# Designing a minibinder against a TetR-like regulator

The target was a TetR-like transcriptional regulator from *Thermacetogenium phaeum*.

Target sequence: MNVRDRVIAAVKELACERGLHDITVDEMAAGAGISKRTLYRYFGSKEGVIEAVLDSVIEELTQEIRSLVDREKDIAGVLTGAIRCFLEDGRFLFNAGSISDLKRCYPQLWSKIERIRAENIRWIIQTMARRGDPVIRDLDPRILTACVTASVQAVLNPDFLLTNNLTVEEAAVQLQRFLLRSF

Starting minibinder: SDLDRTDEIAELIEKSKGFSPKQLKSFSKVLEYTKEEIKKNPDDPEIAQRILVVMAIIILWMIAFFA

Structure prediction before any mutation:
């Protein structure tokens, strides 16, 4: 295993216990069995290491999600399988508050993650539409994806909830009702 | 079955260490609504599929919202 892969593996293991921002470069280098100078030579910065770790996780999750379309017979199975992938394979991010660290300390990296998630959801919908999945009747899957995404982003939004004095659960259930009536 | 998929997701969320009791209750409201709607439409598998798709999309966004 090369130096780059050793650093990524070491940081993933440390992130199970602590937030990504709280892990020092010294600890990353020690976990990989290299000097801090060598680590900076390969990654340029602490943020560079964190980005490489996230790219590895995103690639692993994306490959698993993409394989779901080969294993699952319908869009509901693919999407519920995606939930499992996030909760099981991504759980090191939840255990140590690492997502909160990304949002707070590395907002550009968080934006990258959100963009890739949106791209993967679009890819699932378009792939299942090409297979004739009955949930996507006479609708263009590009328009369906855009409308569903826009609705969720507008409603499950902290500013919207605060302004309208709504709880997340109230808004989420009402959005379920709205979307089911629209289909 | 479609109810089994809903129960499986509920189990995964409960076993996750990343959510507070309040957040778990919010997920439960969505999952309870999902199960009720599936039960109202026992003879139409296409409707059950739509209910599950909408549930899954909302659960995926709630995970990001709470994180």
């Amino acid at each position: 295993m090369n130096v780059r892969d050793r650093v990524i593996a070491a940081v993933k293991e440390l992130a199970c216990e602590r937030g990504l921002h709280d892990i020092t470069v010294d600890e990353m280098a020690a976990g990989a069995g290299i000097s801090k100078r060598t680590l900076y030579r390969y990654f340029g910065s602490k943020e560079g290491v964190i980005e490489a770790v996230l790219d590895s996780v995103i690639e692993e999750l994306t490959q698993e999600i993409r394989s779901l379309v080969d294993r699952e017979k319908d869009i509901a199975g693919v999407l519920t399988g995606a939930i499992r992938c996030f909760l099981e394979d991504g759980r090191f991010l939840f255990n140590a508050g690492s997502i909160s660290d990304l949002k707070r300390c590395y907002p550009q990296l968080w934006s990258k993650i959100e963009r890739i998630r949106a791209e993967n959801i679009r890819w699932i919908i378009q792939t299942m539409a090409r297979r004739g999945d009955p949930v996507i009747r006479d609708l263009d899957p590009r328009i369906l994806t855009a409308c569903v995404t826009a609705s969720v982003q507008a409603v499950l939004n902290p500013d919207f909830l605060l302004t309208n004095n709504l709880t997340v659960e109230e808004a989420a259930v009402q959005l379920q009702r709205f979307l089911l009536r629209s289909f | 079955s479609d109810l089994d998929r809903t129960d499986e997701i509920a189990e995964l969320i409960e076993k996750s260490k990343g959510f507070s009791p309040k957040q778990l209750k919010s997920f439960s409201k969505v999952l309870e609504y999902t199960k009720e709607e599936i039960k109202k439409n026992p003879d139409d598998p296409e409707i059950a599929q739509r209910i599950l798709v909408v549930m899954a999309i909302i659960i995926l966004w709630m995970i990001a919202f709470f994180a």

Every structure here was computed, and every verdict on binding is a prediction from a modelled interface, not a measurement.

## The first loop and the helix faces

In the first round, we changed the binder's first loop: Lys17 to Glu and Phe19 to Ile. Lys17 had no lasting partner, while Phe19 rested on target Leu87. The predicted result was no net effect on binding, so the starting sequence remained our working design. Glu17 formed a salt bridge with target Arg91, but Ile19 only grazed Leu87. Gains and losses, here and elsewhere, may have cancelled.

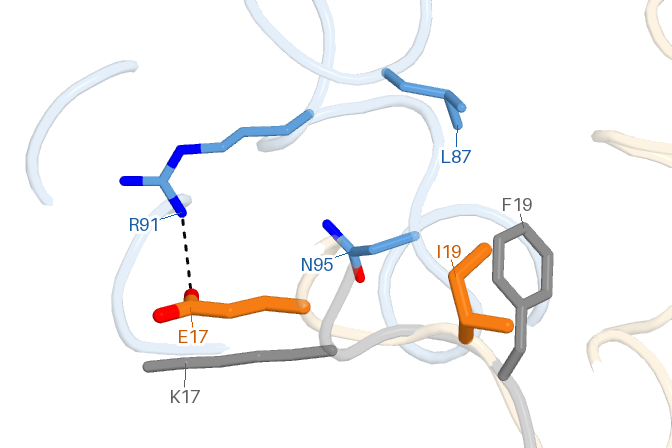
Lys17 to Glu and Phe19 to Ile near target Leu87, Arg91 and Asn95, with old side chains gray, new ones orange and target residues blue. Only one of the repeated predictions is pictured each time, with dashes for its possible hydrogen bonds; the text follows the consensus of the predictions, so the two can differ.

Next came Tyr33 to Gly in the binder's second helix and Gln49 to Phe in its third. Tyr33 had lain against target Val173, Gln176 and Arg177, and Gln49 had hydrogen-bonded to target Asp74. The modelled association was far weaker than in the working design, with no reliable placement on the target. Glycine removes the ring and tends to destabilize helices, while phenylalanine cannot replace that hydrogen bond. Either could have been responsible.

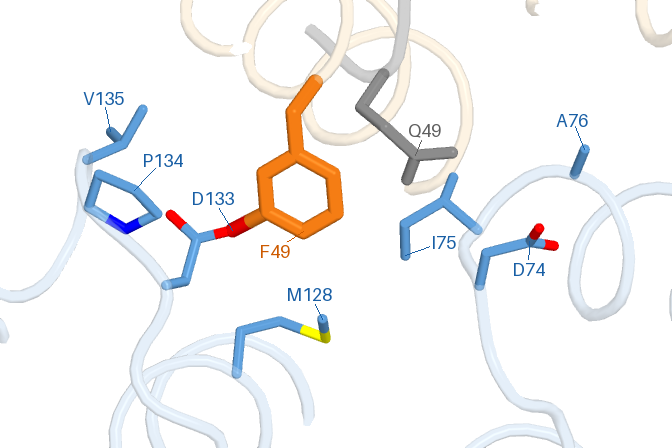
Gln49 to Phe, with target Asp74, Ile75, Ala76 and Val135.

We then tried Met55 to Trp in the third helix and Phe66 to Trp in the binder's tail. Met55 had brushed target Thr80 and Gln176, and Phe66 had packed against target Val168. The predicted call was a loss. The tryptophans reached only those same partners, while binder Phe65 lost target Leu161 and Val168. The extra bulk may have displaced this neighbor.

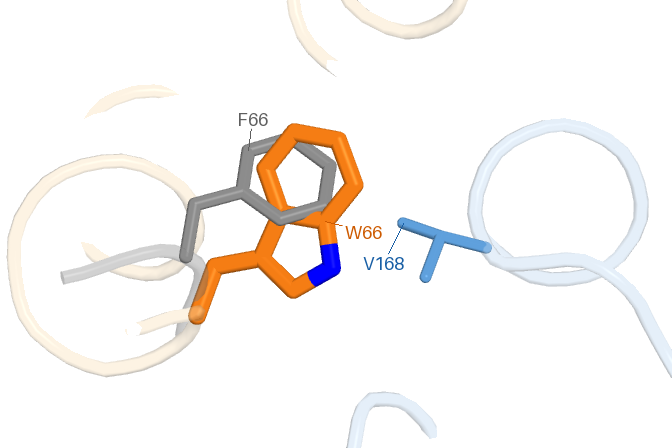
Phe66 to Trp beside target Val168.

Val30 to Ala, in the second helix, came with Ala67 to His at the binder's tip. Val30 had touched target Gln176, Ala67 had touched target Ile99, and their backbones had hydrogen-bonded to target Gln176 and Lys103, respectively. The pair likely made a much looser binder, and its position was uncertain. Alanine may have left a gap, or histidine may have crowded the tip.

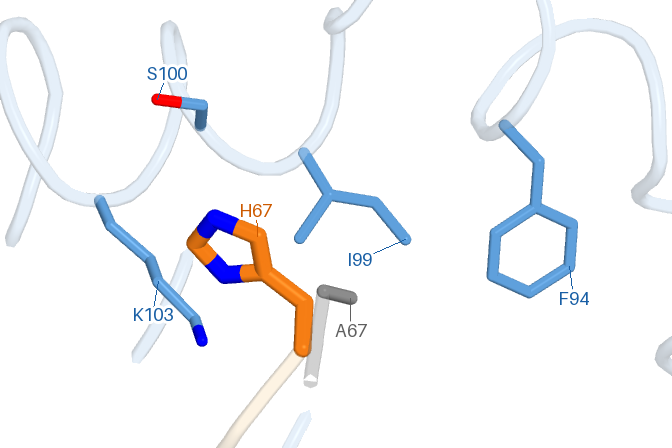
Ala67 to His, overlaid on the earlier pose near target Phe94, Ile99 and Lys103.

## Charged contacts and hydrophobic patches

In the binder's first helix, we made Arg5 to Ala and Ile9 to Glu. Arg5 had formed a salt bridge with target Asp74, and Ile9 had covered target Thr80 and Ile83. Carrying both, the binder was predicted to be far weaker, and no trustworthy complex emerged. Removing a charge pair while putting a carboxylate on a greasy patch plausibly cost it twice.

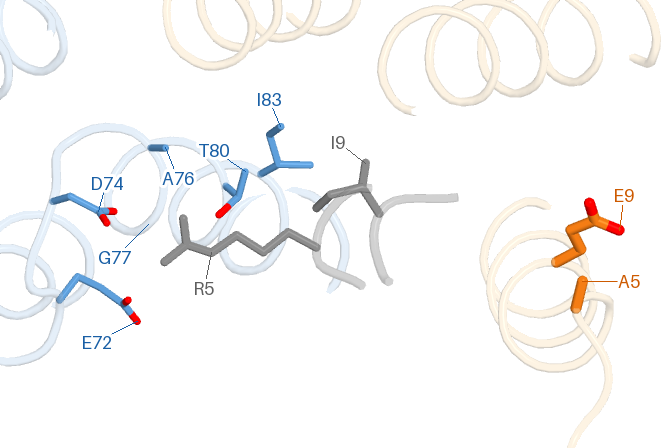
Arg5 to Ala and Ile9 to Glu, overlaid on the earlier pose near target Asp74, Thr80 and Ile83.

The next round combined Arg5 to Asn with Ile63 to Tyr, late in the third helix, where isoleucine had nestled against target Leu87 and Phe94. What followed was a severe impairment of predicted binding, without a dependable pose. Asparagine is short and neutral, a poor substitute opposite target Asp74, and tyrosine may have been too large for the hydrophobic patch.

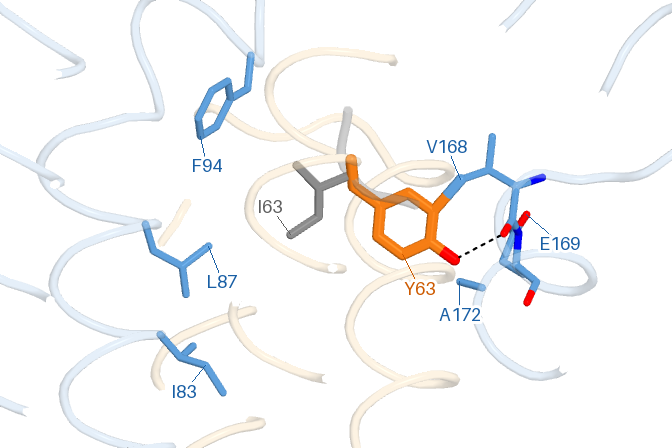
Ile63 to Tyr, with target Ile83, Leu87 and Phe94.

We paired Tyr33 to Met with Met55 to His, replacing the ring over target Val173, Gln176 and Arg177 and the light contact near target Thr80. The computed hold on the target was much weaker than the working design's, and the binder's placement was doubtful. Flexible methionine may be a poor stand-in for a flat ring, although the more polar histidine could also have contributed.

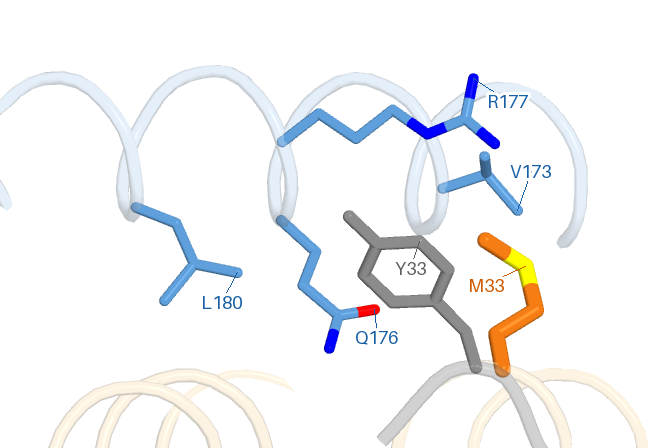
Tyr33 to Met, with target Val173, Gln176, Arg177 and Leu180.

Tyr33 to Gln was accompanied by Arg50 to Val in the third helix. Tyr33 had covered the patch around target Gln176, and Arg50 had leaned on target Val135 and Phe183. The predicted verdict was a large loss, with no convincing arrangement of the chains. Arginine's long stem can provide packing that valine may not reach, and position 33 had again lost its ring.

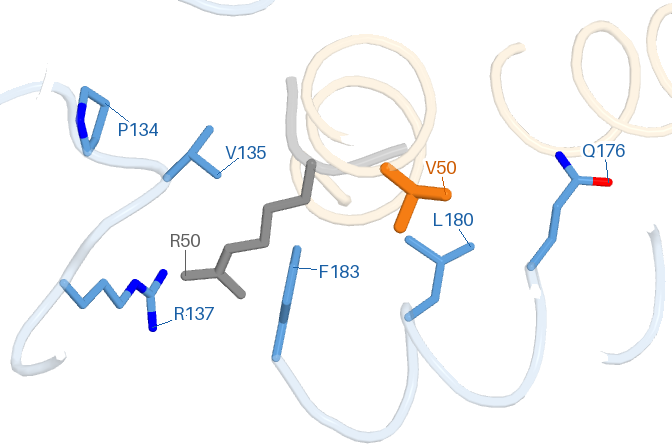
Arg50 to Val, overlaid on the earlier pose near target Val135, Arg137 and Phe183.

Then came Glu8 to Ala in the first helix and Ile59 to Tyr in the third. Glu8 had made a salt bridge with target Arg84, and Ile59 had packed against target Ile83. These mutations likely made the binder looser. Ala8 had no stable partner, and Tyr59 scarcely met Ile83. The ring may have fitted less well than the compact branched chain, but the two effects could not be separated.

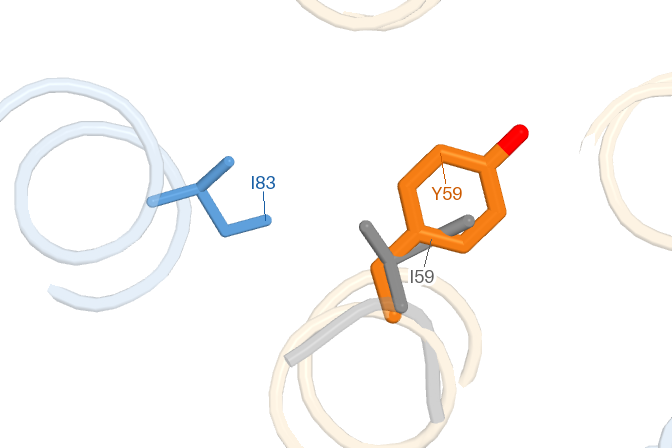
Ile59 to Tyr beside target Ile83.

We next made Val30 to Asn and Ile63 to Met, at the contacts with target Gln176 and with target Leu87 and Phe94, respectively. With these, the binder was expected to be much weaker than the working design, and it could not be placed with confidence. Both mutations removed a branched hydrophobic side chain, so shape may have mattered as well as polarity.

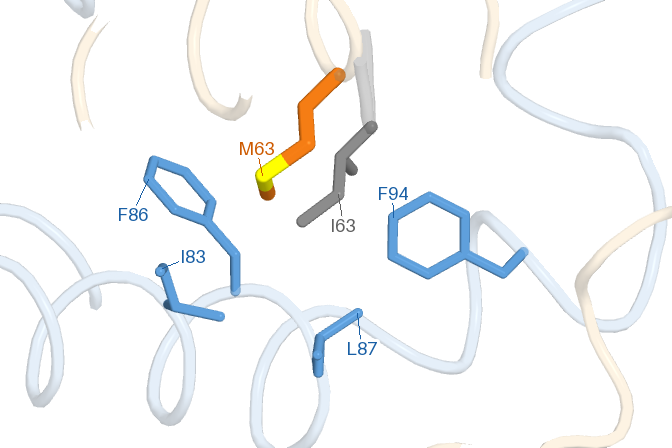
Ile63 to Met, overlaid on the earlier pose near target Ile83, Phe86, Leu87 and Phe94.

## Around the target's Asp74 and Val135

Gln49 to Met and Met62 to Gln both altered the third helix. Gln49 had hydrogen-bonded to target Asp74, while Met62 had lightly touched target Leu156, Val168 and Ala172. The computed consequence was a major impairment, leaving no credible pose. The swap put a nonpolar group beside a carboxylate and a polar one among hydrophobic residues, plausibly a mismatch at both ends.

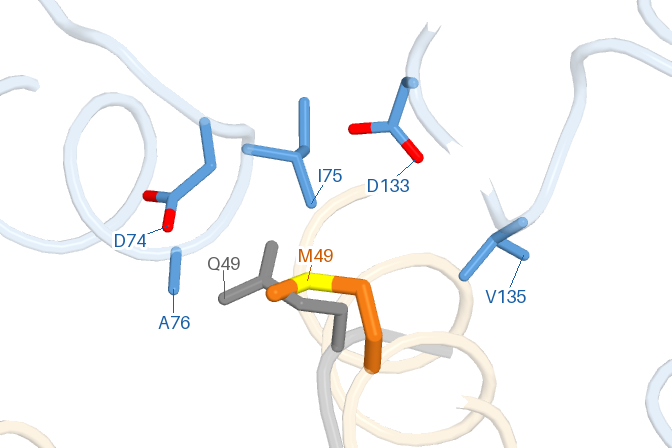
Gln49 to Met, with target Asp74, Ile75, Ala76 and Val135.

Another round made Arg5 to Lys, opposite target Asp74, and Arg50 to Lys, against target Val135 and Phe183. The modelled attachment was far weaker than in the working design. Lys50 kept both partners, but Lys5 formed no salt bridge, and binder Glu46 lost its bridge to target Arg137. Charge alone seemed insufficient, perhaps because lysine lacks arginine's reach and broad hydrogen-bonding head.

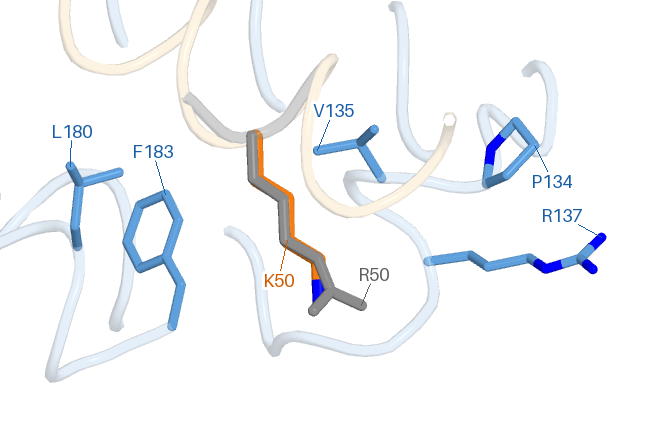
Arg50 to Lys, with target Val135, Arg137 and Phe183.

We returned to Gln49 to Phe, opposite target Asp74, now with Ile57 to Val, where the third helix had packed against target Val148. The prediction was a steep loss, and the binding geometry was unresolved. Valine may have underfilled its site, though phenylalanine at 49 had now appeared in poorly rated variants with different companions.

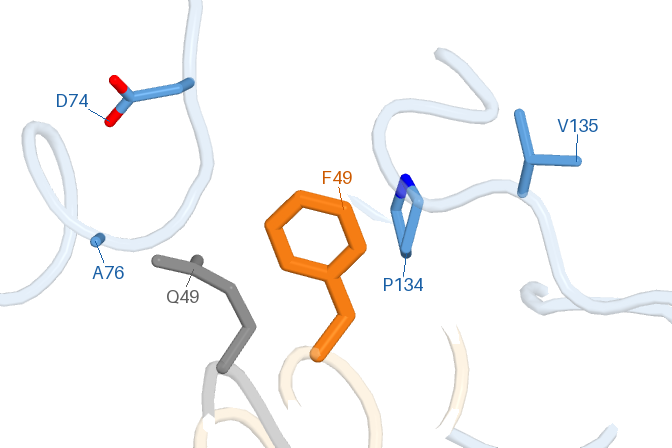
Gln49 to Phe, with target Asp74, Ala76, Pro134 and Val135.

Lys29 to Leu, in the second helix, was joined by Gln49 to Tyr. The old residues had met target Glu169 and Asp74, respectively. This pair likely loosened binding greatly, and the model offered no secure pose. Leucine removed a positive charge beside an acid, and tyrosine, despite its hydroxyl, may have been too bulky to replace glutamine.

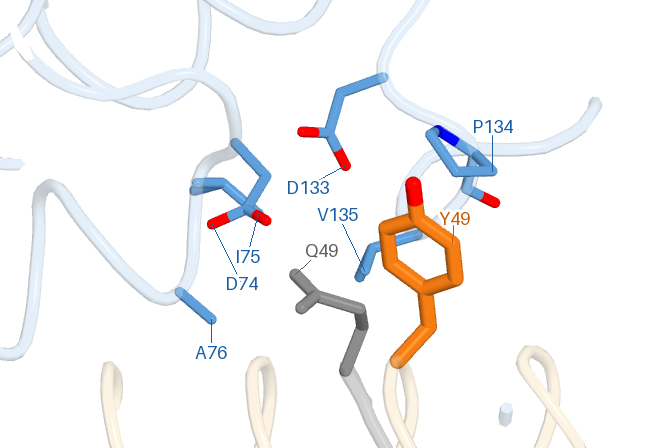
Gln49 to Tyr, overlaid on the earlier pose near target Asp74, Ile75, Ala76 and Val135.

## Along the target's Gln176 and Leu180

We made Val54 to Ser in the third helix and Phe66 to Gln in the tail. Val54 had packed against target Gln176, Leu179, Leu180 and Phe183, and Phe66 against target Val168. Carrying these, the binder was predicted to be stronger, and it became the working design.

Ser54 still touched Leu180 and hydrogen-bonded to its backbone. Gln66 left Val168 and skimmed target Phe94, Ala96 and Ile99. Meanwhile, binder Ile57 gained target Leu179, and binder Lys25 formed a salt bridge with target Glu169. A small hydroxyl-bearing residue may have let the helix settle differently, but the tail mutation could also deserve credit.

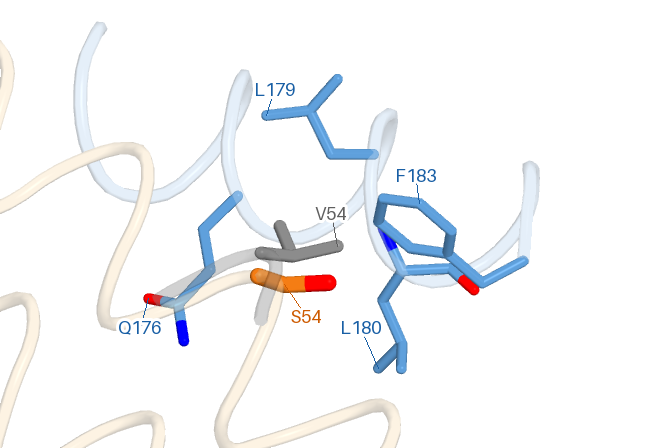
Val54 to Ser, with target Gln176, Leu179, Leu180 and Phe183.

On that background, we made Glu8 to Asp and Tyr33 to Phe. Glu8 had paired with target Arg84, and Tyr33 had lain on target Val173, Gln176 and Arg177. What followed was an enhancement of predicted binding, and both mutations were kept.

Phe33 retained those partners and added target Leu180, while binder Ser54 gained a hydrogen bond to target Gln176. Asp8 made no persistent contact, so the bridge to Arg84 appeared dispensable here. Keeping the ring without its hydroxyl may have suited this partly hydrophobic patch, although neither mutation was tested alone.

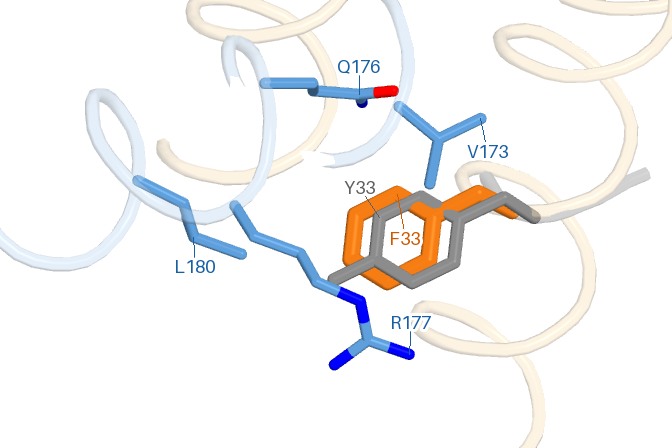
Tyr33 to Phe, with target Val173, Gln176, Arg177 and Leu180.

## What the target wants

The best design carried Glu8 to Asp, Tyr33 to Phe, Val54 to Ser and Phe66 to Gln. Its complex was confidently modelled, and its predicted binding was far better than at the start.

Final minibinder: SDLDRTDDIAELIEKSKGFSPKQLKSFSKVLEFTKEEIKKNPDDPEIAQRILVSMAIIILWMIAFQA

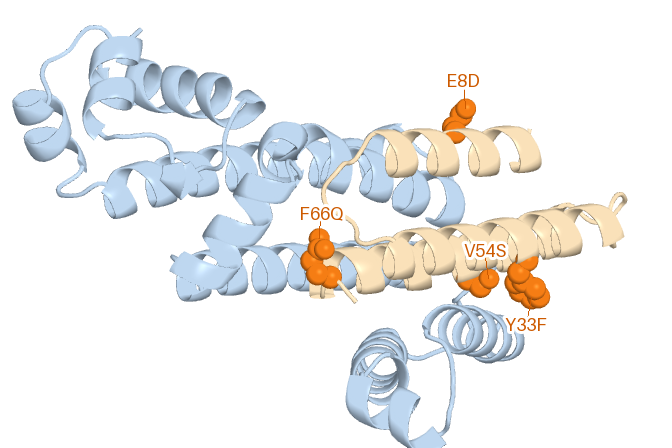
The whole final complex, with the target pale blue, the binder pale orange and the changed side chains as orange spheres.

The predictions favor a largely hydrophobic third helix. Binder Val53, Ile57, Ile58, Ile59, Leu60 and Ile63 covered a surface including target Ile75, Leu79, Ile83, Phe86, Leu87, Val148 and Leu179. Binder Trp61 packed among target Ile121, Ile125 and Val152 and hydrogen-bonded to target Thr149. Binder Ile9, Leu12 and Phe19 extended the coverage along the target helix bearing Ile83.

Around target Gln176 and Leu180, the models favor an aromatic ring at binder position 33, valine at 30, and small hydrogen-bonding residues at 34 and 54. They also favor lysines at 25 and 29 facing target Glu169, and tolerate glutamine at 66. Binder Arg5, Gln49 and Arg50 look worth keeping, since every variant replacing one fared far worse, though Arg5 and Gln49 no longer held target Asp74 in the final model.

The predictions argue against losing the ring at binder position 33, putting a charge at 9, replacing the isoleucines at 57, 59 and 63, or installing tryptophans at 55 and 66. Because every mutation came with a partner, these preferences for individual positions remain inferences.